Antibody Fv variants against an Agromyces DUF2255 family protein

The target was a DUF2255 family protein from Agromyces, with the sequence: MATDDDLTEFLRVTDVVRIVTTTRDGRTIATPIWAVDVDGASFIRSEYGHDAKWFRRATRNPGVGFETPAGIRAVELQVIDGADPLEAAVDEALRAKYGHRRASLAAMLTPLAHGTTQRVVPLGRPL

The starting Fv, numbered sequentially along its heavy (H:) and light (L:) chains, was: VH: QVQLVQSGAEVKKPGSSVKVSCKASGYSFLDSAIEWVRQAPGQGLEWMGIIYPIDGHTDYNQRFKGRVTITADESTSTAYMELSSLRSEDTAVYYCARHSVIRGVLDVLWGQGTLVTVSS VL: DIVMTQTPLSLSVTPGQPASISCRSSQSLENSYAKKAFHWYLQKPGQSPQLLIYEVSNRYSGVPDRFSGSGSGTDFTLKISRVEAEDVGVYYCMQIFKGPATFGQGTKLEIK

This is the structural model for those sequences.
Amino acid sequence: MATDDDLTEFLRVTDVVRIVTTTRDGRTIATPIWAVDVDGASFIRSEYGHDAKWFRRATRNPGVGFETPAGIRAVELQVIDGADPLEAAVDEALRAKYGHRRASLAAMLTPLAHGTTQRVVPLGRPL
Amino acid sequence: QVQLVQSGAEVKKPGSSVKVSCKASGYSFLDSAIEWVRQAPGQGLEWMGIIYPIDGHTDYNQRFKGRVTITADESTSTAYMELSSLRSEDTAVYYCARHSVIRGVLDVLWGQGTLVTVSS
Amino acid sequence: DIVMTQTPLSLSVTPGQPASISCRSSQSLENSYAKKAFHWYLQKPGQSPQLLIYEVSNRYSGVPDRFSGSGSGTDFTLKISRVEAEDVGVYYCMQIFKGPATFGQGTKLEIK
């Protein structure tokens, strides 16, 4: 059975995941991004900060999900307070999962990228 | 034109230490990764370690058993590699390399190398 | 530590002819999320190493399309479709998958 745990596990073990965001006119766009797990919760971050088009779409328009082998799964994104200790835990998870991509990891650790950290909350349904 | 500039050649006695500098252009220093690699005369490449200047996080090749220390100074955009308890087999050219992403494109720059000669 | 074994260690190639360099790792360089932790470098005579191919098959900026990389798991290959004089130097494979990063022994390419 596809469950919220299945989406969380997929995001934990998959190298590059595809976030699906929605334009104002209802079209969907899949964008490759990174995702990490911290204590059973999934987190994402924008390498280009707030200026990434996928980040703007996800922030401004309803309808966000992830492509999985079982179809596109709907999620809600929750902003993390920049002073939250979770930011450091996300950094450690990024180093553990993506340390082999040295240049991109360095970009993900900057204050610009930190300001975009979001928890992924499964909605339990297709997008 | 961005270049990594390393400090000059050094001659050292066994048991001493050497500290090699690697100066990078300042703008992208903090959002890069800087690795150190050495090459003994006539030999291949050996990875020593890496630093992420934004938070000072380092990872080292454990074959050096704590003899290597890598640091970064944001104010001068300079990374340093210090190797202690030098032995004759530490004679090598020491290179730094900077990895960054500029406008979504991988950028990898190397220093010119620093010859360190360890002799009694 | 992961041992990277290159073959051959030396190549002498007539200009215009192809060349192929193999690199084998002592263990697989992939898991569920890290499948491309492998690079090729070229060190031309008297120069610093330079990145040639990153993440198995991507040519670094400025690298001619006669260079190609392929492979997975433990077996990786660098090919040069038509060797030119400026290709002379020592080619190194490198893994950054696990433990300390390690290089192969190098393959010296010469023109005959």
């Amino acid at each position: 059975m596809a469950t919220d745990d299945d989406l969380t596990e997929f995001l934990r073990v998959t190298d590059v995941v595809r976030i699906v965001t929605t334009t104002r006119d209802g079209r969907t766009i899949a964008t490759p991004i990174w995702a990490v797990d911290v204590d059973g919760a999934s987190f994402i971050r924008s390498e280009y900060g707030h200026d990434a088009k996928w980040f703007r779409r996800a922030t401004r328009n309803p309808g966000v999900g992830f492509e999985t082998p079982a179809g596109i799964r709907a999620v809600e994104l929750q902003v993390i307070d920049g002073a939250d200790p979770l930011e450091a835990a996300v950094d450690e998870a990024l180093r553990a999962k993506y340390g082999h991509r040295r240049a991109s990891l360095a970009a993900m650790l900057t204050p610009l990228a930190h300001g975009t950290t979001q928890r992924v909350v499964p909605l339990g349904r297709p997008l | 034109q961005v270049q990594l500039v390393q400090s000059g050649a050094e001659v050292k006695k066994p048991g001493s230490s050497v500290k090699v500098s690697c100066k990078a252009s300042g703008y992208s220093f903090l959002d890069s990764a800087i690795e150190w690699v050495r090459q003994a005369p006539g030999q291949g490449l050996e990875w020593m370690g890496i630093i992420y200047p934004i938070d000072g996080h380092t990872d080292y090749n454990q074959r050096f058993k704590g003899r290597v220390t890598i640091t970064a100074d944001e104010s001068t955009s300079t990374a340093y590699m210090e190797l202690s308890s030098l032995r004759s087999e530490d004679t090598a050219v020491y290179y730094c390399a900077r990895h960054s992403v500029i406008r979504g494109v991988l950028d990898v720059l190397w220093g010119q190398g620093t010859l360190v000669t360890v002799s009694s | 530590d992961i041992v990277m074994t290159q073959t051959p260690l030396s190549l002498s190639v007539t200009p215009g002819q192809p060349a192929s360099i193999s690199c084998r790792s002592s263990q697989s360089l992939e898991n569920s999320y890290a499948k491309k932790a492998f690079h090729w470098y070229l060190q031309k005579p008297g120069q610093s190493p330079q990145l040639l191919i990153y993440e198995v098959s991507n040519r670094y900026s400025g690298v001619p399309d006669r260079f190609s990389g392929s492979g997975s798991g433990t077996d990786f290959t660098l090919k040069i479709s038509r060797v030119e004089a400026e290709d002379v130097g020592v080619y190194y494979c490198m893994q950054i998958f696990k433990g300390p990063a390690t290089f192969g022994q190098g393959t010296k390419l010469e023109i005959k």

Every structure and every statement about binding here came from computed predictions, not from measurement.

The first step, H:Ile54Asn, sharply reduced predicted binding relative to the starting design. The isoleucine, in CDR-H2, had rested against target Leu109 and Pro111, both nonpolar. The asparagine variant could not be placed reliably on the target, so its contacts were unknown. Asparagine is not far from isoleucine in size, which suggests that the trouble lay in setting a polar amide against a greasy patch. The starting sequence remained the working design.

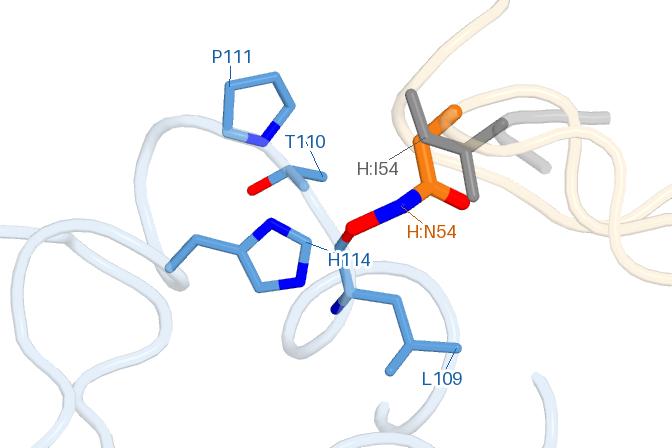
H:Ile54Asn is shown with the old side chain in gray, the new one in orange, and target Leu109, Thr110, Pro111 and His114 in blue. Only one of the repeated predictions is pictured each time, with dashes for its possible hydrogen bonds; only those that persist from model to model count as bonds in the text.

At the same position, H:Ile54Phe also brought a large predicted loss and was set aside. The packing against target Leu109 and Pro111 gave way to a complex too uncertain to interpret. Phenylalanine is hydrophobic, so that property alone was evidently not enough, and its broad, rigid ring may have needed more room than the patch offered.

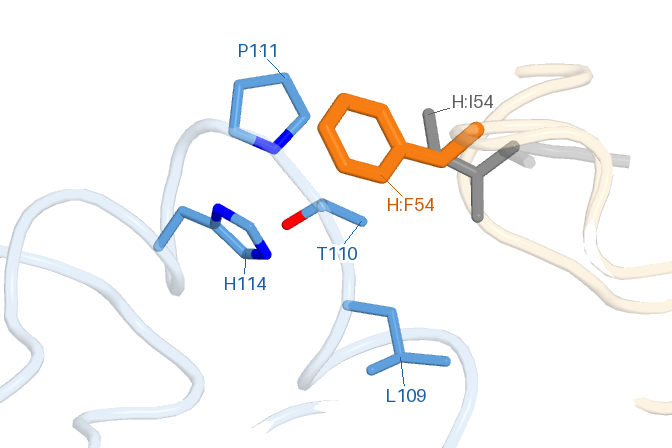
H:Ile54Phe is shown beside target Leu109, Thr110, Pro111 and His114.

Predicted binding improved with H:Asp31Arg, in CDR-H1. The aspartate had only grazed target Ala106, Ala107 and Thr110; the arginine touched these just as lightly and also reached target Ala103. Elsewhere, H:His99 began to pack against target Arg102, while L:Ala34 lost its contact with target His100. A longer, positively charged side chain may have suited this edge of the site, although such faint contacts did not establish the cause. The change entered the working design.

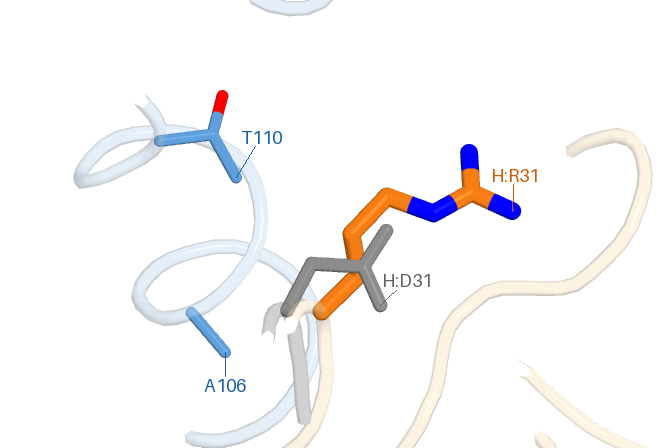
H:Asp31Arg is shown with target Ala106 and Thr110.

The next step, L:Lys36Ser in CDR-L1, gave a predicted gain and was carried forward. The lysine had brushed target His100, whereas the serine lay at the fringe of target Arg101. In CDR-H3, the backbone of H:Gly104 gained a hydrogen bond to target Tyr48. This stretch of the target is rich in basic residues, so replacing a long cationic side chain with a small neutral one plausibly eased repulsion or crowding.

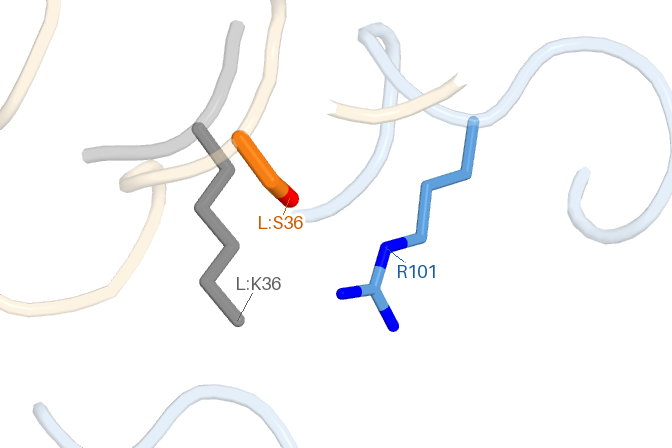
L:Lys36Ser is shown next to target Arg101.

With H:Glu35Trp, in CDR-H1, the modelled interface deteriorated severely. The glutamate had formed a salt bridge with target Arg102, and no dependable binding arrangement emerged for the tryptophan variant. The change both removed the negative charge and put a bulky indole where several binder residues already surrounded the arginine. Either could have accounted for the result, and the glutamate was kept.

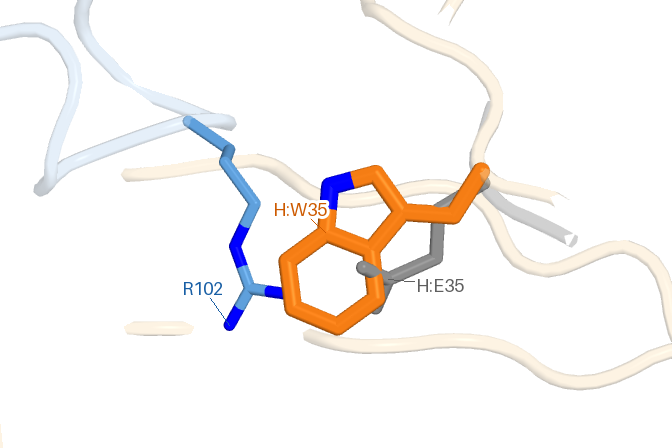
H:Glu35Trp is laid onto the earlier design's pose, with target Arg102 drawn.

L:Glu55Asp, in CDR-L2, was predicted to impair binding. Both acids made a salt bridge with target Arg101, but the variant lost the hydrogen bond from L:Ser32 to the backbone of target Val13. Aspartate is one methylene shorter, and holding the same charge pair with less reach may have shifted the light chain enough to cost a contact elsewhere. The working design stayed as it was.

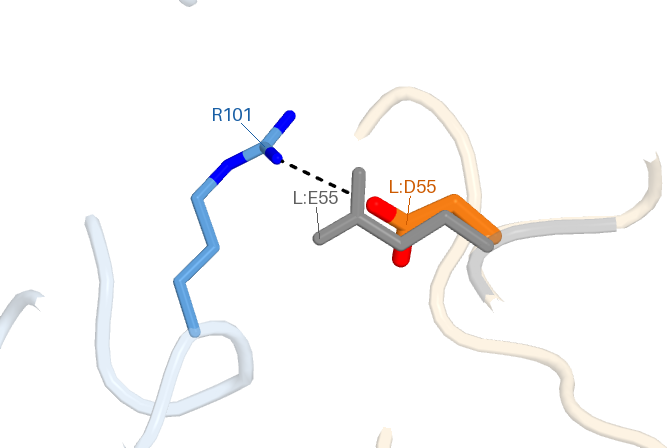
L:Glu55Asp is shown with target Arg101.

The paired change H:Tyr52Ile + H:Gly104Val greatly reduced predicted binding, and neither part was retained. The CDR-H2 tyrosine had lain against target Leu105 and Ala106 on a helix, while the CDR-H3 glycine had made the backbone hydrogen bond to target Tyr48. The variant's position on the target was unresolved. Isoleucine may have covered the helix less well than a flat ring, and valine cannot readily adopt all the backbone shapes open to glycine, but the two effects could not be separated.

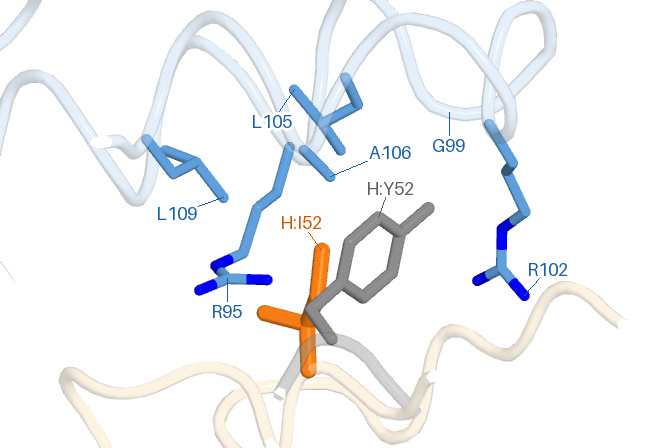
H:Tyr52Ile is shown among target Arg95, Gly99, Arg102, Leu105, Ala106 and Leu109.

H:Ile50Asp + L:Ser32Thr likewise produced a large predicted loss. Beforehand, H:Ile50 in CDR-H2 had packed against target Arg102, and L:Ser32 in CDR-L1 had hydrogen-bonded to the backbone of target Val13. Afterwards there was no trustworthy model of the complex. An acid near an arginine can look attractive, but this one removed nonpolar surface and added charge where H:Glu35 already supplied a partner. The threonine's extra methyl group might also have disturbed the hydrogen bond. Neither change could be blamed alone, and both were dropped.

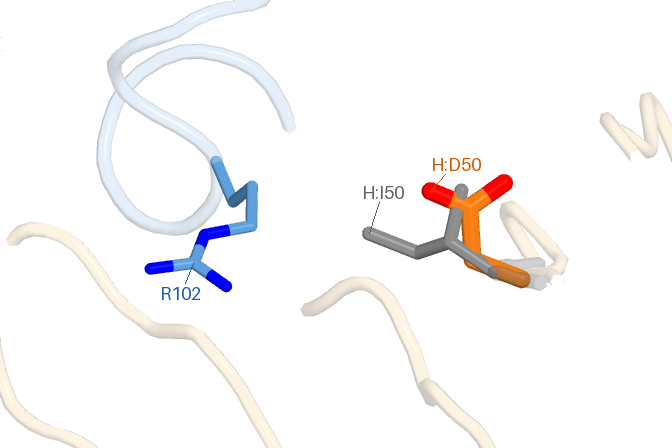
H:Ile50Asp is superimposed on the earlier design's pose, beside target Arg102.

H:Ser100Thr, in CDR-H3, left predicted binding essentially unchanged. Serine and threonine each made only glancing contact with target Ala103, so the added methyl group apparently found little to pack against or collide with. The working design kept its serine.

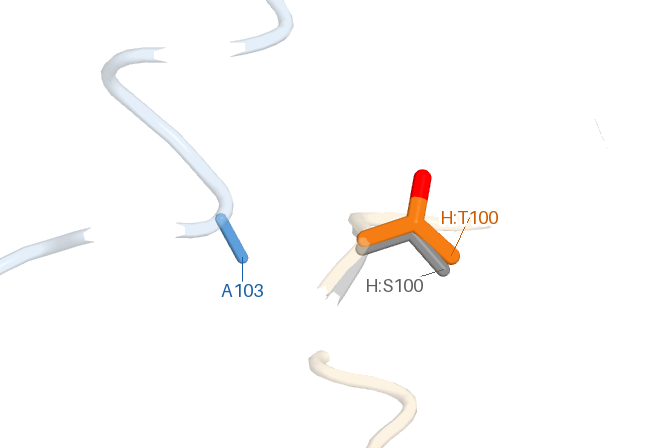
H:Ser100Thr is shown near target Ala103.

After H:Ile50Leu, predicted binding was reduced, and the isoleucine stayed. Leucine packed against target Arg102 just as isoleucine had, so the contacts did not explain the loss. The two are isomers that branch at different carbons, and the fit against the arginine may have depended on that detail of shape.

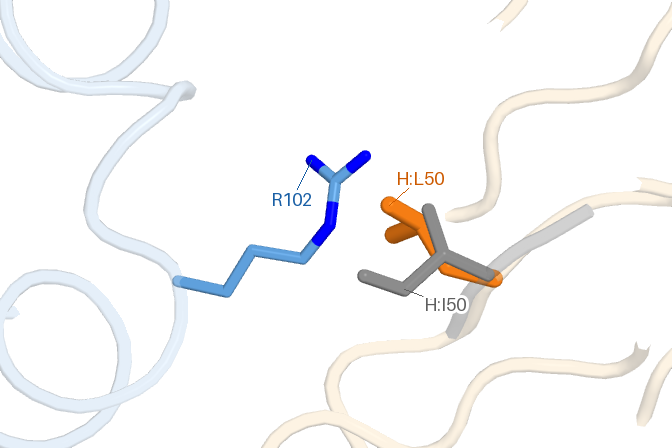
H:Ile50Leu is shown alongside target Arg102.

The step combining H:Ile54Ala + L:Ser36Thr was predicted to improve binding, and both changes joined the working design. Where the isoleucine had contacted target Leu109 and Pro111, the alanine sat against target Leu109 and Thr110. The threonine, like the serine before it, only skimmed target Arg101. A new salt bridge also appeared between H:Arg31 and target Glu47. One reading, consistent with the asparagine and phenylalanine results, is that a small nonpolar residue suited the patch and let the heavy chain settle within reach of that glutamate. Neither change was tried alone, however, so the gain belonged to the pair.

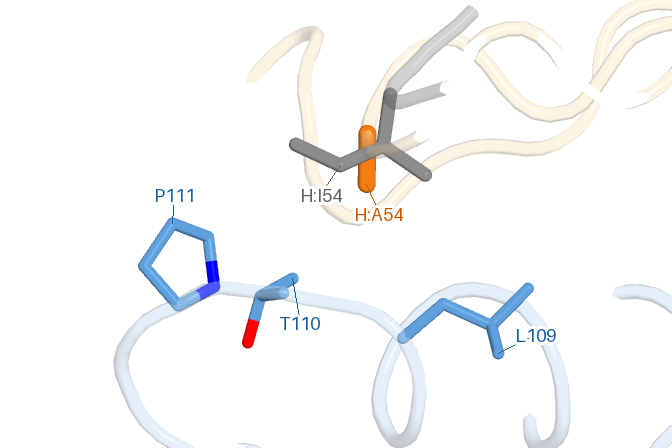
H:Ile54Ala is shown with target Leu109, Thr110 and Pro111.

H:Leu106Asp, in CDR-H3, led to a predicted loss and was not adopted. The leucine had scarcely met target Ala103, while the aspartate packed against it and hydrogen-bonded to target Ser104. Meanwhile, the bond between L:Ser32 and the backbone of target Val13 disappeared. That loss, perhaps together with the cost of partly stripping water from a carboxylate, seemed to outweigh the added local contacts.

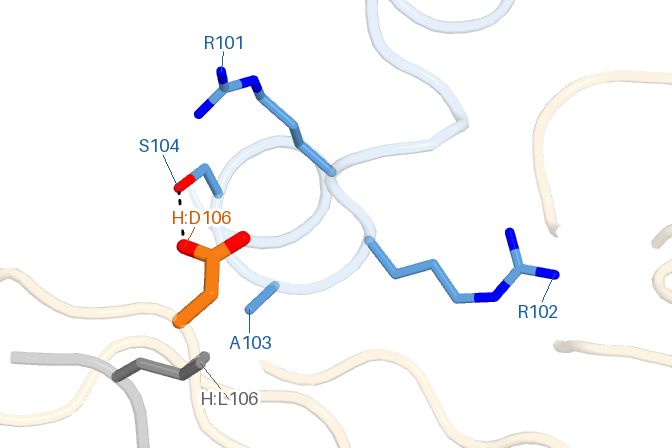
H:Leu106Asp is shown beside target Arg101, Arg102, Ala103 and Ser104.

With H:Arg103Asn + L:Ile96Thr, the modelled interface deteriorated. The CDR-H3 arginine had lightly touched target Tyr48, and the asparagine found no consistent partner. In CDR-L3, the isoleucine had packed against target His100 and Arg102, but the threonine kept only the latter. H:His99 also lost its packing against target Arg102, and L:Ser32 its hydrogen bond to target Val13. The smaller, more polar threonine may have loosened the center of the interface, though the heavy-chain change could have contributed too. Neither was kept.

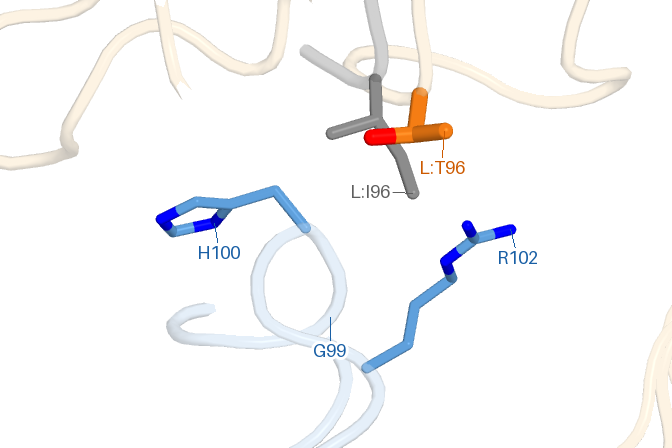
L:Ile96Thr is shown with target Gly99, His100 and Arg102.

H:Glu35Gln was predicted to impair binding severely and was discarded. The glutamate's salt bridge with target Arg102 was no longer possible, and the variant had no reliable placement on the target. Glutamine has nearly the same size and shape but no charge. Taken with the tryptophan result, this suggested that the negative charge itself was what the position needed.

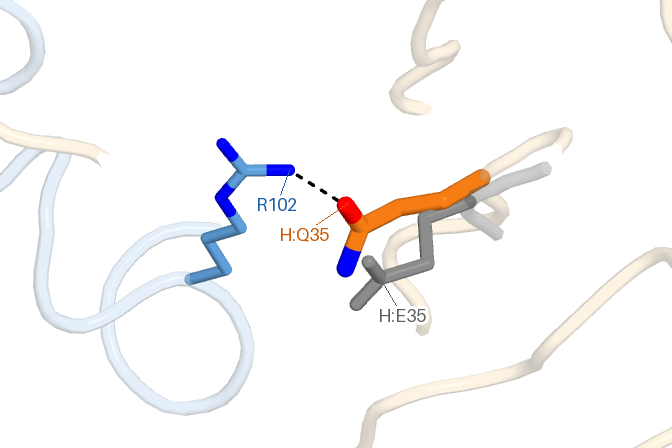
H:Glu35Gln is shown next to target Arg102.

The best design overall was the working design carrying H:Asp31Arg + H:Ile54Ala + L:Lys36Thr relative to the start. Its predicted binding was greatly improved over that of the starting design, and its interface was modelled with confidence.

Its sequence was: VH: QVQLVQSGAEVKKPGSSVKVSCKASGYSFLRSAIEWVRQAPGQGLEWMGIIYPADGHTDYNQRFKGRVTITADESTSTAYMELSSLRSEDTAVYYCARHSVIRGVLDVLWGQGTLVTVSS VL: DIVMTQTPLSLSVTPGQPASISCRSSQSLENSYAKTAFHWYLQKPGQSPQLLIYEVSNRYSGVPDRFSGSGSGTDFTLKISRVEAEDVGVYYCMQIFKGPATFGQGTKLEIK

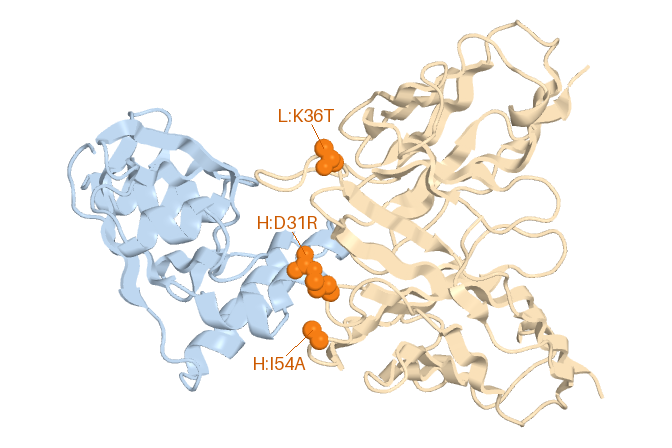
The whole final complex is shown with the target in pale blue, the binder in pale orange, and the side chains that differ from the start as orange spheres.

The predictions favored a binder built around target Arg102. An acid at H:Glu35 paired with its charge, H:Ala33, H:Ile50, H:His99 and L:Ile96 packed around it, and H:His99 and the framework residue L:Tyr41 supplied hydrogen bonds. Further salt bridges joined L:Glu55 to target Arg101, H:Arg31 to target Glu47, and H:Asp55 to target Arg95, although that aspartate was never varied and also lay near the like charge of target Asp91.

Along target Leu105 to Thr110, the favored design offered an aromatic ring at H:Tyr52 and a small nonpolar side chain at H:Ala54. Near target Arg101, the predictions preferred a small neutral residue, serine or threonine, in place of L:Lys36. Hydrogen bonds from H:Gly104 to target Tyr48 and from L:Ser32 to target Val13 also appeared worth preserving, the latter having vanished in several variants with reduced predicted binding. The predictions argued most clearly against removing the charge of H:Glu35 or putting a polar amide or a large ring at H:54. They also warned against seemingly conservative swaps, since both shortening L:Glu55 and moving the branch of H:Ile50 carried a predicted cost.